The target is a DUF86 domain-containing protein from Sphingobium: MSEWDRDRDLLELIIELIGHVQRRVPKLTAADFLVDKDEIDLTAFRLLHIGEATNKLSPEFKARYPAMPWADIYRMRNIISHDYFGLDPHIVWQTAMHGMEELLVICRAELNSLN

The starting antibody Fv, numbered sequentially along each chain: VH: EVQLQESGPSLVKPSQTLSLTCSVTGDSVTSGLWSWIRKFPGNKLEYMGYILSEDFINYHPSLKSRISITRDTSKNQYYLQLNSVTTEDTATYYCARGLFDYWGQGTSVTVSS VL: DIVLTQSPATLSVTPGDSVSLSCRASQSVTWLLHWYQQKSHESPRLLIKYEDVRMSGIPSRFSGSGSGTDFTLSINSVETEDFGMYFCQQNYNTPYTFGGGTKLEIK

Here is the predicted structure of the unmutated complex.
Amino acid sequence: MSEWDRDRDLLELIIELIGHVQRRVPKLTAADFLVDKDEIDLTAFRLLHIGEATNKLSPEFKARYPAMPWADIYRMRNIISHDYFGLDPHIVWQTAMHGMEELLVICRAELNSLN
Amino acid sequence: EVQLQESGPSLVKPSQTLSLTCSVTGDSVTSGLWSWIRKFPGNKLEYMGYILSEDFINYHPSLKSRISITRDTSKNQYYLQLNSVTTEDTATYYCARGLFDYWGQGTSVTVSS
Amino acid sequence: DIVLTQSPATLSVTPGDSVSLSCRASQSVTWLLHWYQQKSHESPRLLIKYEDVRMSGIPSRFSGSGSGTDFTLSINSVETEDFGMYFCQQNYNTPYTFGGGTKLEIK
């Protein structure tokens, strides 16, 4: 499997996971989300896997988008994986509501260029 | 809350350059996508382009040869420049955050001699 | 370019009626189809994002549905403040495009 084939599979996974977040989380108010442990856990799980798939993207891909906060995305994945019970659910909410659009646009643009 | 406000000339002569400013409060133009849309007479909306960063800008292909979108992070503003305008560029111009959750009030631009 | 075709162009109704506005895409746009309302002398207002996600402050009488290429905005029991233009919009592929609009007007 070529490096291009691996990135294509990862981009498709990231787009799918972002779609699950974007179709679900904005249907809640912040107040309802922040008291719903099931929604917090589900969203955090999806953000974890978005971050993990993003980290696996090739260095060449990431170098094309130097304005993206790649290190911060991986740091969020690490916090969810290693310090979840200390994680502020407001950060989960903010990431789900406001942190996905730029990544989605970049992933779709790149996927279209790979065909 | 996030607010966007367009400013610029309301009348531009054919062949001149249209320059518009979007002033943003309540959010930073360094965060996210910042877009321009226009509405022609007859209620047709057209996406013109966005800026994500100086290295990642998208333009509508039909405008690519004559459009420029830039930003000034120190003023929290972003700009539209449209060269070589014709009467077909007469429209209401909107700036918008992202794709497209907050809109400015719009500014009417007429291109005529 | 992805063409979004809205129908009908004009929909004349009495307050209290329930209506459906159609948006058809020339190819799949996945969940990346959005609905805007524009009243006279106002800027467009995002009503529904991601096919069926109602924005904060939008009345529950508005709902979105559809799949891939065929999308519907439903308004249950139209109120007088609902009259105006409605546009669908896709951001699946550039250039991003809007539909031609449906005018919702009083009968």
């Amino acid at each position: 499997m070529s490096e291009w084939d691996r990135d294509r599979d990862l981009l498709e996974l990231i787009i799918e996971l972002i779609g699950h977040v974007q179709r679900r989380v904005p249907k809640l108010t912040a107040a309802d989300f922040l008291v719903d442990k099931d929604e917090i856990d589900l969203t955090a799980f999806r953000l974890l896997h978005i971050g993990e798939a993003t980290n696996k993207l090739s260095p060449e891909f990431k170098a094309r988008y130097p304005a993206m906060p790649w290190a911060d995305i991986y740091r969020m994945r690490n916090i969810i994986s290693h310090d979840y019970f200390g994680l502020d659910p407001h950060i989960v909410w903010q990431t789900a509501m406001h942190g996905m659009e730029e990544l989605l646009v970049i992933c779709r643009a790149e996927l279209n260029s790979l065909n | 809350e996030v607010q966007l406000q367009e400013s610029g000339p309301s009348l531009v002569k054919p062949s001149q350059t249209l320059s518009l400013t979007c002033s943003v409060t309540g959010d930073s133009v360094t965060s996210g996508l910042w877009s321009w849309i226009r509405k022609f007479p007859g209620n047709k909306l057209e996406y013109m382009g966005y800026i994500l960063s100086e290295d990642f800008i998208n333009y509508h292909p039909s405008l690519k040869s004559r459009i420029s979108i830039t930003r000034d992070t120190s003023k929290n503003q972003y700009y539209l420049q449209l060269n070589s305008v014709t009467t077909e560029d007469t429209a209401t111009y909107y700036c918008a955050r992202g794709l497209f959750d907050y809109w400015g009030q719009g500014t009417s631009v007429t291109v005529s001699s | 370019d992805i063409v979004l075709t809205q129908s009908p162009a004009t929909l004349s109704v009495t307050p209290g009626d329930s209506v459906s506005l159609s948006c058809r895409a020339s190819q799949s746009v996945t969940w990346l189809l959005h609905w805007y309302q524009q009243k006279s002398h106002e800027s467009p207002r995002l009503l529904i994002k991601y096919e069926d996600v109602r924005m904060s402050g939008i009345p529950s009488r508005f709902s979105g549905s559809g799949s891939g290429t065929d999308f519907t905005l439903s308004i249950n029991s139209v109120e007088t403040e609902d009259f105006g233009m409605y546009f669908c919009q896709q951001n699946y592929n550039t250039p991003y495009t809007f539909g031609g609009g449906t005018k919702l007007e009083i009968k």

All structures and effects on binding described here come from computational prediction, and none was measured at the bench.

## Design 1: light 50

The change is Y to F at light position 50, in CDR-L2, where the tyrosine lies against target Q22 and hydrogen-bonds to it. The design ranks far worse than the start, and the antibody can no longer be placed reliably on the target. Only the hydroxyl is removed, which suggests that its hydrogen bonding matters.

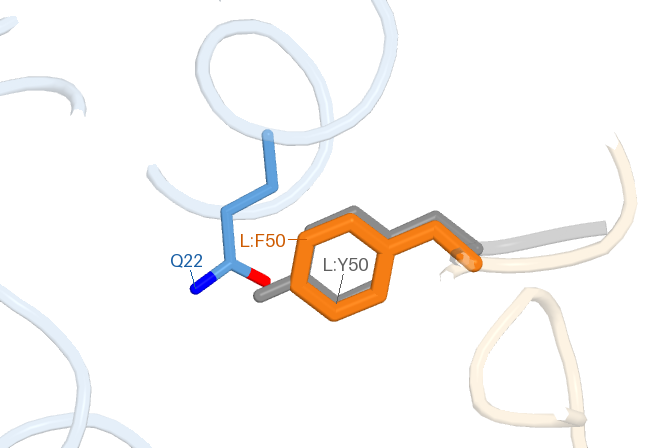
Y to F at light position 50 beside target Q22, with the old side chain gray, the new one orange and the target blue. Dashes in these pictures mark polar contacts in a single prediction; a bond that most other predictions lack is treated as absent in the text.

## Design 2: light 50

Next comes Y to L at light position 50, again replacing the partner of target Q22. This is expected to hurt badly. No dependable pose emerges, plausibly because leucine offers neither a flat ring nor a polar group to the glutamine amide.

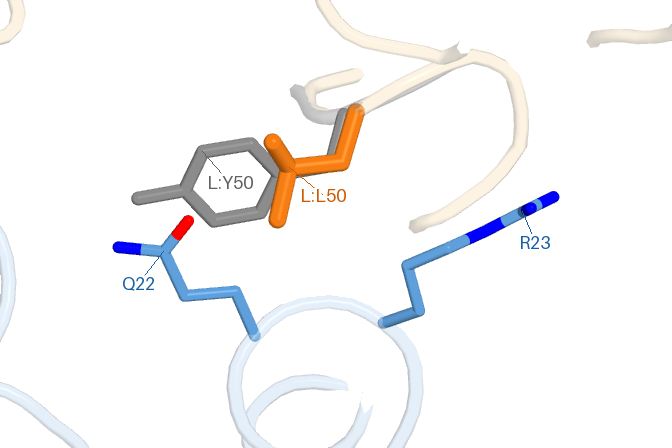
Y to L at light position 50, overlaid on the earlier pose, with target Q22 and R23.

## Design 3: heavy 98 and 99

CDR-H3 takes G to N at heavy position 98 and L to N at heavy position 99. The glycine only grazes target E101, while the leucine rests against it. The pair ranks far worse than the start.

Heavy N98 finds no stable partner. Heavy N99 stays against target E101 and hydrogen-bonds to it, and light Y50 now bonds to that glutamate too. These bonds may not repay the loss of leucine's nonpolar surface or glycine's backbone freedom.

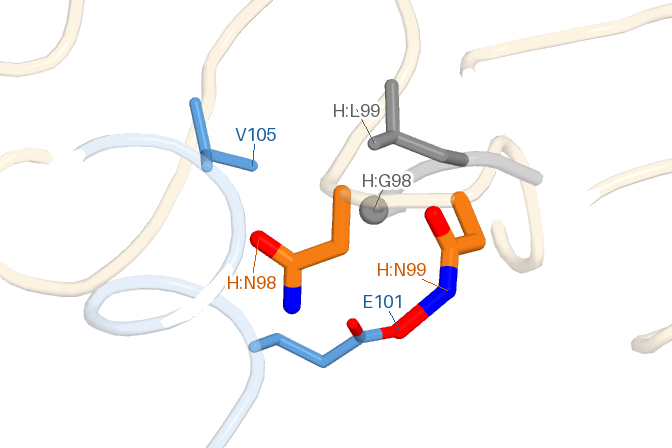
G to N at heavy position 98 and L to N at 99, with target E101 and V105.

## Design 4: heavy 33 and light 50

L to V at heavy position 33 shortens a CDR-H1 side chain touching target E101 and V105, and Y to L at light position 50 replaces the partner of target Q22. Together they are expected to hurt greatly. The complex is too uncertain to read contacts from. The light change did the same alone, so we learn little about the valine.

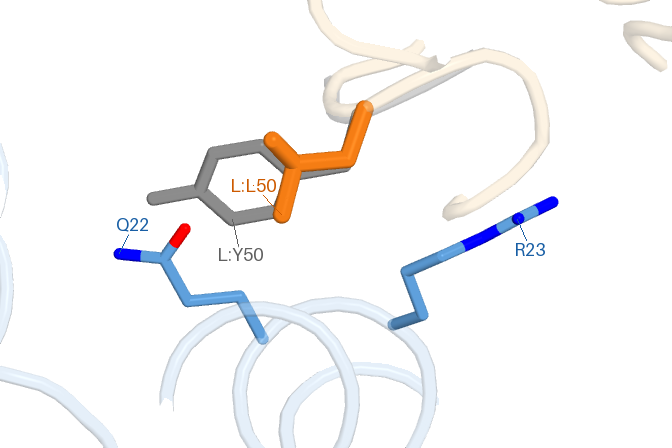
Y to L at light position 50, superposed on the earlier pose near target Q22 and R23.

## Design 5: light 50

Y to S at light position 50 trades the ring lying on target Q22 for a short side chain that also carries a hydroxyl. It ranks far worse, leaving the start as the running best. There is no trustworthy pose, but serine's hydroxyl probably sits too near the backbone to substitute for tyrosine's.

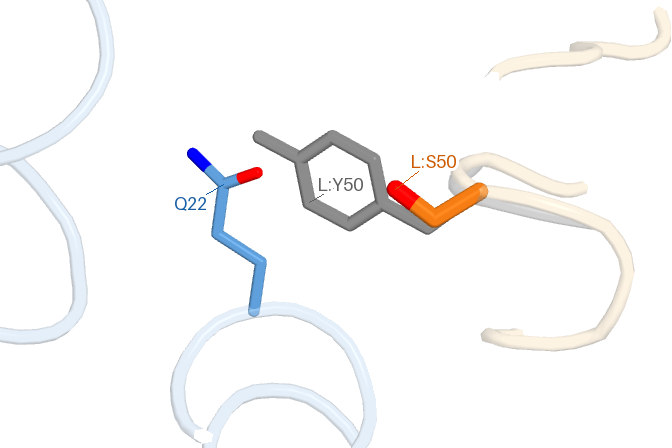
Y to S at light position 50, with target Q22.

## Design 6: heavy 33 and 54

This design combines L to I at heavy position 33, which touches target E101 and V105, with E to A at heavy position 54, a CDR-H2 site without a consistent contact. It ranks better and becomes the running best.

Heavy I33 keeps both contacts and adds target E102, although heavy D101 now sits near the like-charged target E101. The branched isoleucine may fit better, or removing a glutamate may ease repulsion from this acidic patch. The two effects cannot be separated here.

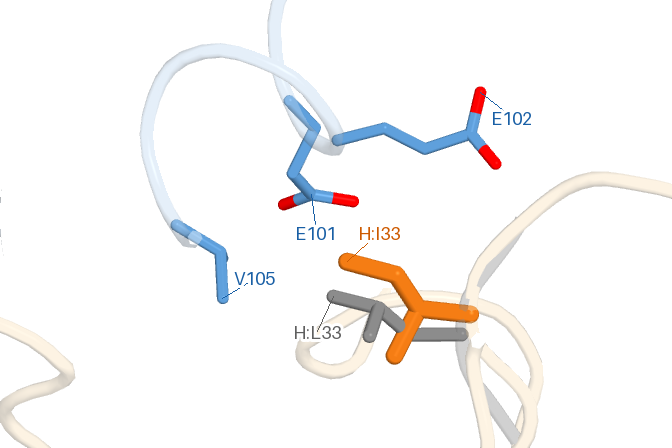
L to I at heavy position 33, with target E101, E102 and V105.

## Design 7: heavy 97 and light 50

R to Q at heavy position 97, in CDR-H3, accompanies Y to S at light position 50. The arginine has no lasting target contact, whereas the tyrosine bonds to target Q22. Against the new running best, the result ranks far worse.

Neither new residue engages the target. Heavy L99 also loses target E101, and light L32 loses target L104. Given design 5, the serine could account for the drop by itself.

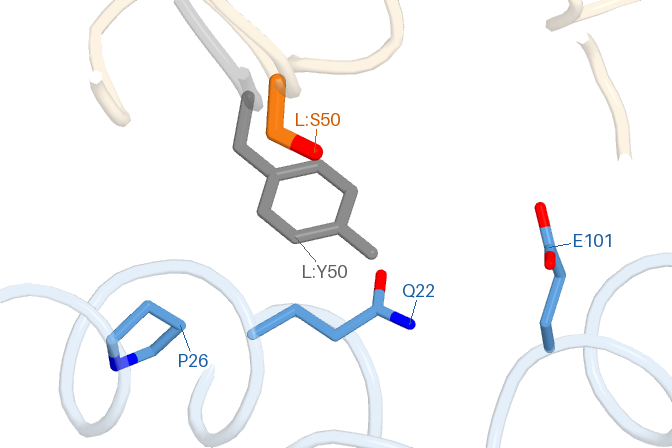
Y to S at light position 50, with target Q22, P26 and E101.

## Design 8: heavy 55 and light 92

The changes are D to N at heavy position 55, which has no regular target partner, and Y to W at light position 92, in CDR-L3, which leans on target R108 and makes a backbone hydrogen bond to it. They are expected to help, and both are carried forward.

Light W92 preserves those interactions and also reaches target I15, while light N93 loses its hydrogen bond to target N112. The larger ring plausibly buries more nonpolar surface, though removing another negative charge from CDR-H2 may contribute.

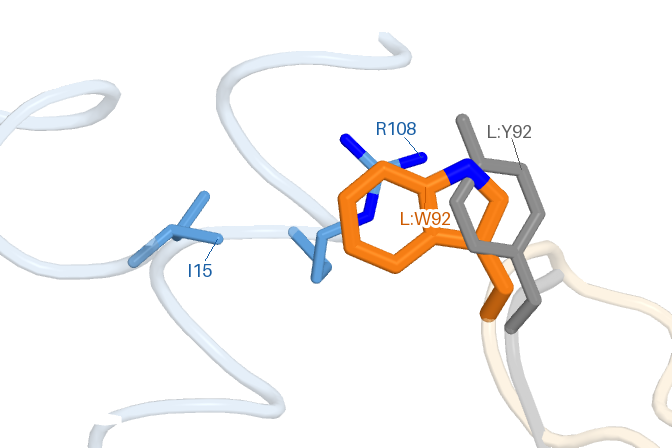
Y to W at light position 92, with target I15 and R108.

## Design 9: heavy 52 and light 52

L to Y at heavy position 52 enlarges a CDR-H2 residue lying on target E102 and I106. D to Q at light position 52 neutralizes a CDR-L2 residue salt-bridged to target K27. The combination ranks far worse.

Heavy Y52 adds contacts with target A67 and M68, including a hydrogen bond to the latter's backbone, but heavy S53 loses a hydrogen bond to target E102. Light Q52 merely rests against target K27. The lost polar interactions may outweigh the extra packing, and either change could be responsible.

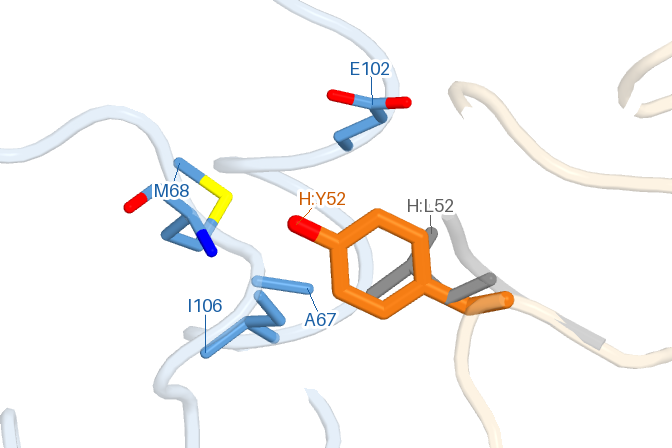
L to Y at heavy position 52, with target A67, M68, E102 and I106.

## Design 10: light 51

E to N at light position 51 replaces the CDR-L2 glutamate that forms a salt bridge with target R23. The change is expected to hurt. The asparagine holds no contact, and across the interface heavy S53 loses a hydrogen bond to target E102. Either loss might contribute.

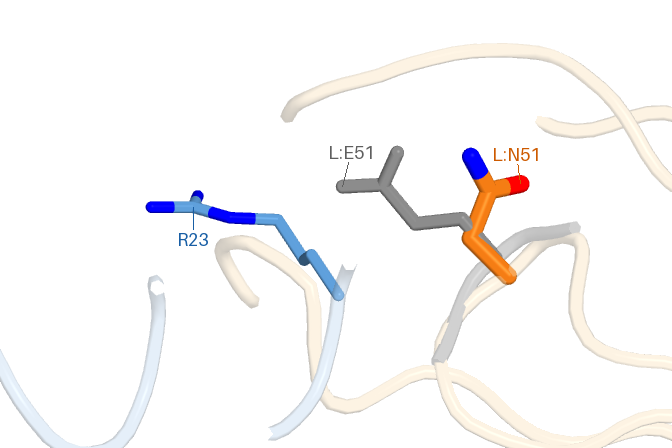
E to N at light position 51, with target R23.

## Design 11: heavy 56

F to V at heavy position 56 removes a CDR-H2 ring that touches target Y65 and A109. The design ranks about the same and is not kept. Valine retains only target Y65, while light N93 regains its bond to target N112. The full ring seems dispensable.

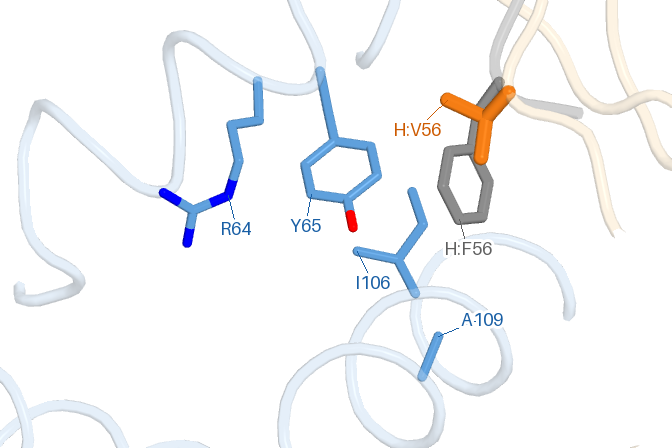
F to V at heavy position 56, with target R64, Y65, I106 and A109.

## Design 12: heavy 50

Y to M at heavy position 50 alters the CDR-H2 residue sitting on target V105. This ranks better and gives a new running best.

Methionine keeps that contact, heavy L52 and F56 now also close around target V105, and heavy A54 meets target M68. A slimmer, flexible side chain probably lets its neighbors settle onto this hydrophobic patch.

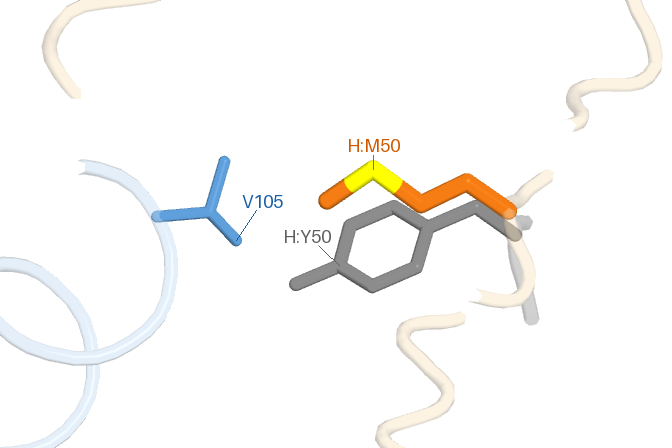
Y to M at heavy position 50, with target V105.

## Design 13: light 50

Y to P at light position 50 replaces a tyrosine that now touches target P26 as well as bonding to target Q22. It is expected to hurt severely.

Proline makes no persistent contact. Light W31 loses target L104 and heavy F56 loses target V105, although light N93 recovers its bond to target N112. Besides lacking the aromatic ring and hydroxyl, proline may strain the loop.

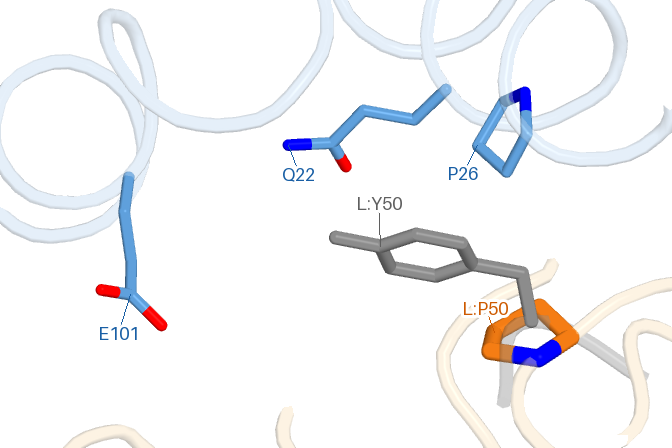
Y to P at light position 50, with target Q22, P26 and E101.

## Design 14: heavy 56

The change is F to L at heavy position 56, whose ring now spans target Y65, V105 and A109. The ranking hardly moves, so the running best stands. Leucine touches only target Y65, and heavy L52 slips off target I106. As with valine, a smaller hydrophobic group appears sufficient.

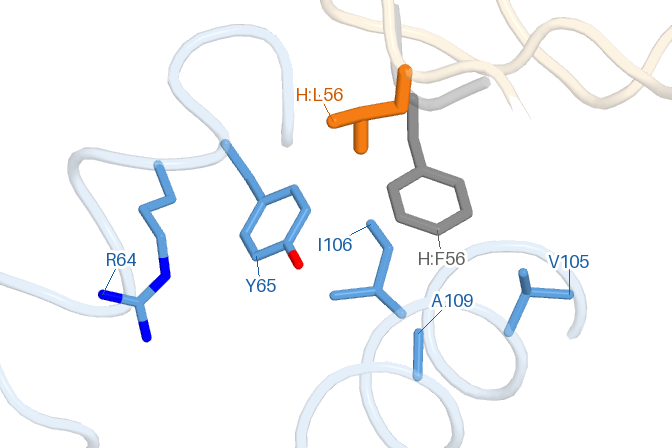
F to L at heavy position 56, with target R64, Y65, V105, I106 and A109.

## Design 15: heavy 56 and light 50

F to I at heavy position 56 is paired with Y to Q at light position 50. The phenylalanine covers target Y65, V105 and A109, and the tyrosine meets target Q22 and P26. This design ranks worse.

Heavy I56 touches target Y65 and I106, while heavy L52 and A54 lose target I106 and M68, respectively. Light Q50 still hydrogen-bonds to target Q22 but misses target P26. Since heavy 56 tolerates other aliphatic residues, the missing tyrosine is the likelier cause, though it is not isolated.

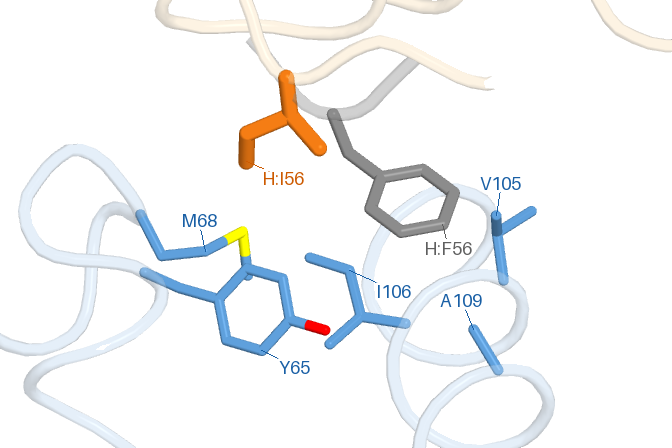
F to I at heavy position 56, with target Y65, M68, V105, I106 and A109.

## Design 16: heavy 52 and 53

Here we have L to T at heavy position 52 and S to D at heavy position 53. The leucine lies across target E102, V105 and I106, and the serine makes backbone and side-chain hydrogen bonds to that glutamate. The pair is expected to hurt.

Heavy T52 bonds to target E102 but leaves both hydrophobic residues. Heavy D53 loses the serine's bonds and puts a negative charge beside the same glutamate. Repulsion and lost packing are both plausible costs.

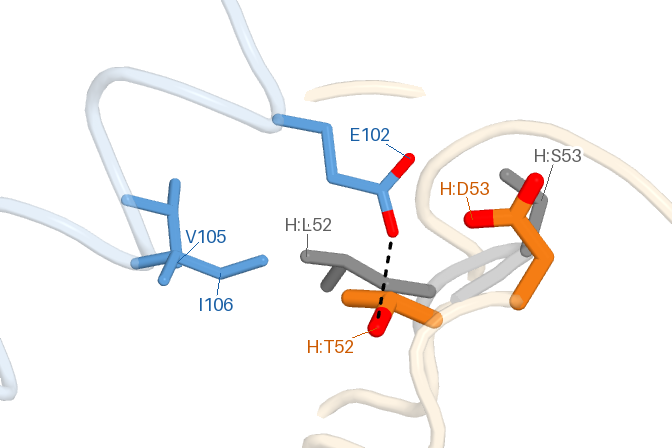
L to T at heavy position 52 and S to D at 53, with target E102, V105 and I106.

## Design 17: heavy 52

L to R at heavy position 52 puts a positive charge where leucine meets target E102, V105 and I106. It ranks worse than the running best.

Arginine touches only target I106 and forms no salt bridge. A backbone hydrogen bond to target E102 passes from heavy S53 to heavy G32, while heavy A54 and F56 lose target M68 and A109, respectively. The long, charged side chain probably unsettles CDR-H2.

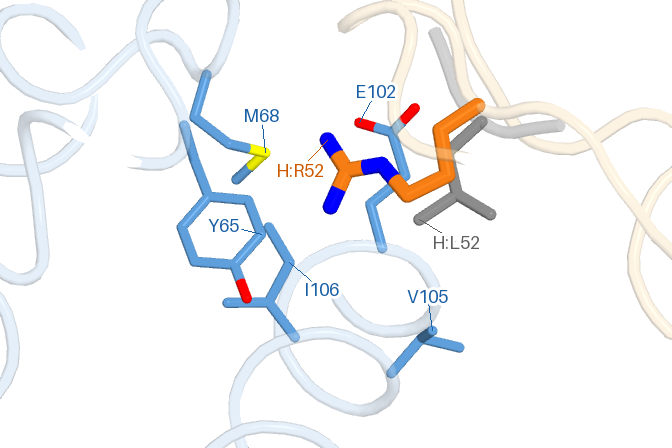
L to R at heavy position 52, with target Y65, M68, E102, V105 and I106.

## Design 18: light 51

E to L at light position 51 replaces the salt-bridge partner of target R23. This is expected to make little difference and is not adopted. Leucine only brushes the arginine, so the bridge looks dispensable. The local contacts do not explain why asparagine fares worse.

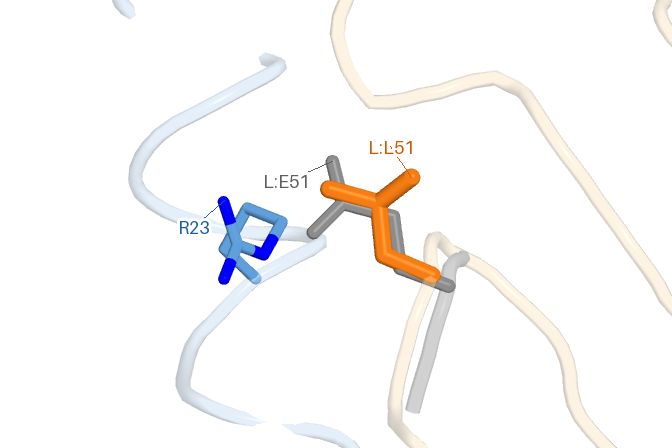
E to L at light position 51, with target R23.

## The overall best

Design 12 is the overall best, ranking far better than the start, with a confidently predicted interface. Its heavy chain carries L to I at position 33, Y to M at 50, E to A at 54 and D to N at 55, and its light chain carries Y to W at 92.

Its sequence is: VH: EVQLQESGPSLVKPSQTLSLTCSVTGDSVTSGIWSWIRKFPGNKLEYMGMILSANFINYHPSLKSRISITRDTSKNQYYLQLNSVTTEDTATYYCARGLFDYWGQGTSVTVSS VL: DIVLTQSPATLSVTPGDSVSLSCRASQSVTWLLHWYQQKSHESPRLLIKYEDVRMSGIPSRFSGSGSGTDFTLSINSVETEDFGMYFCQQNWNTPYTFGGGTKLEIK

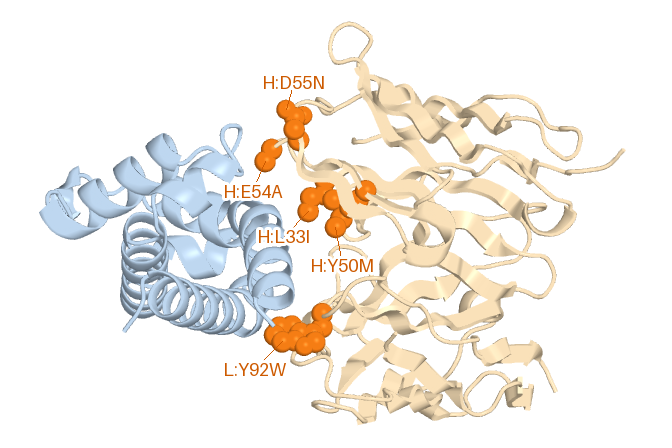
The final complex, with the target pale blue, the binder pale orange and side chains that differ from the start as orange spheres.

## What this target wants

Above all, the predictions favor tyrosine at light 50, presenting a ring and a hydrogen-bonding group to the surface at target Q22 and P26. Every design that replaces it ranks worse. Around it, the best design has light W31 against the same helix, light W92 spanning target I15 and R108, and salt bridges from light K49 to target E101 and light D52 to target K27, though none of these is tested alone.

On the heavy side, the predictions favor medium-sized hydrophobic residues around target E102, V105 and I106: methionine at 50, leucine at 52 and, less certainly, isoleucine at 33. Heavy S53 supplies hydrogen bonds to target E102, and neutral residues at heavy 54 and 55 accompany gains. Heavy 56 accepts valine or leucine, and light 51 accepts leucine, though asparagine there ranks worse.

The predictions argue against acidic residues near target E102, bulky or polar replacements at heavy 52, and paired asparagines at heavy 98 and 99. Extra hydrogen bonds or contacts do not by themselves improve predicted binding when existing interactions are given up to make them.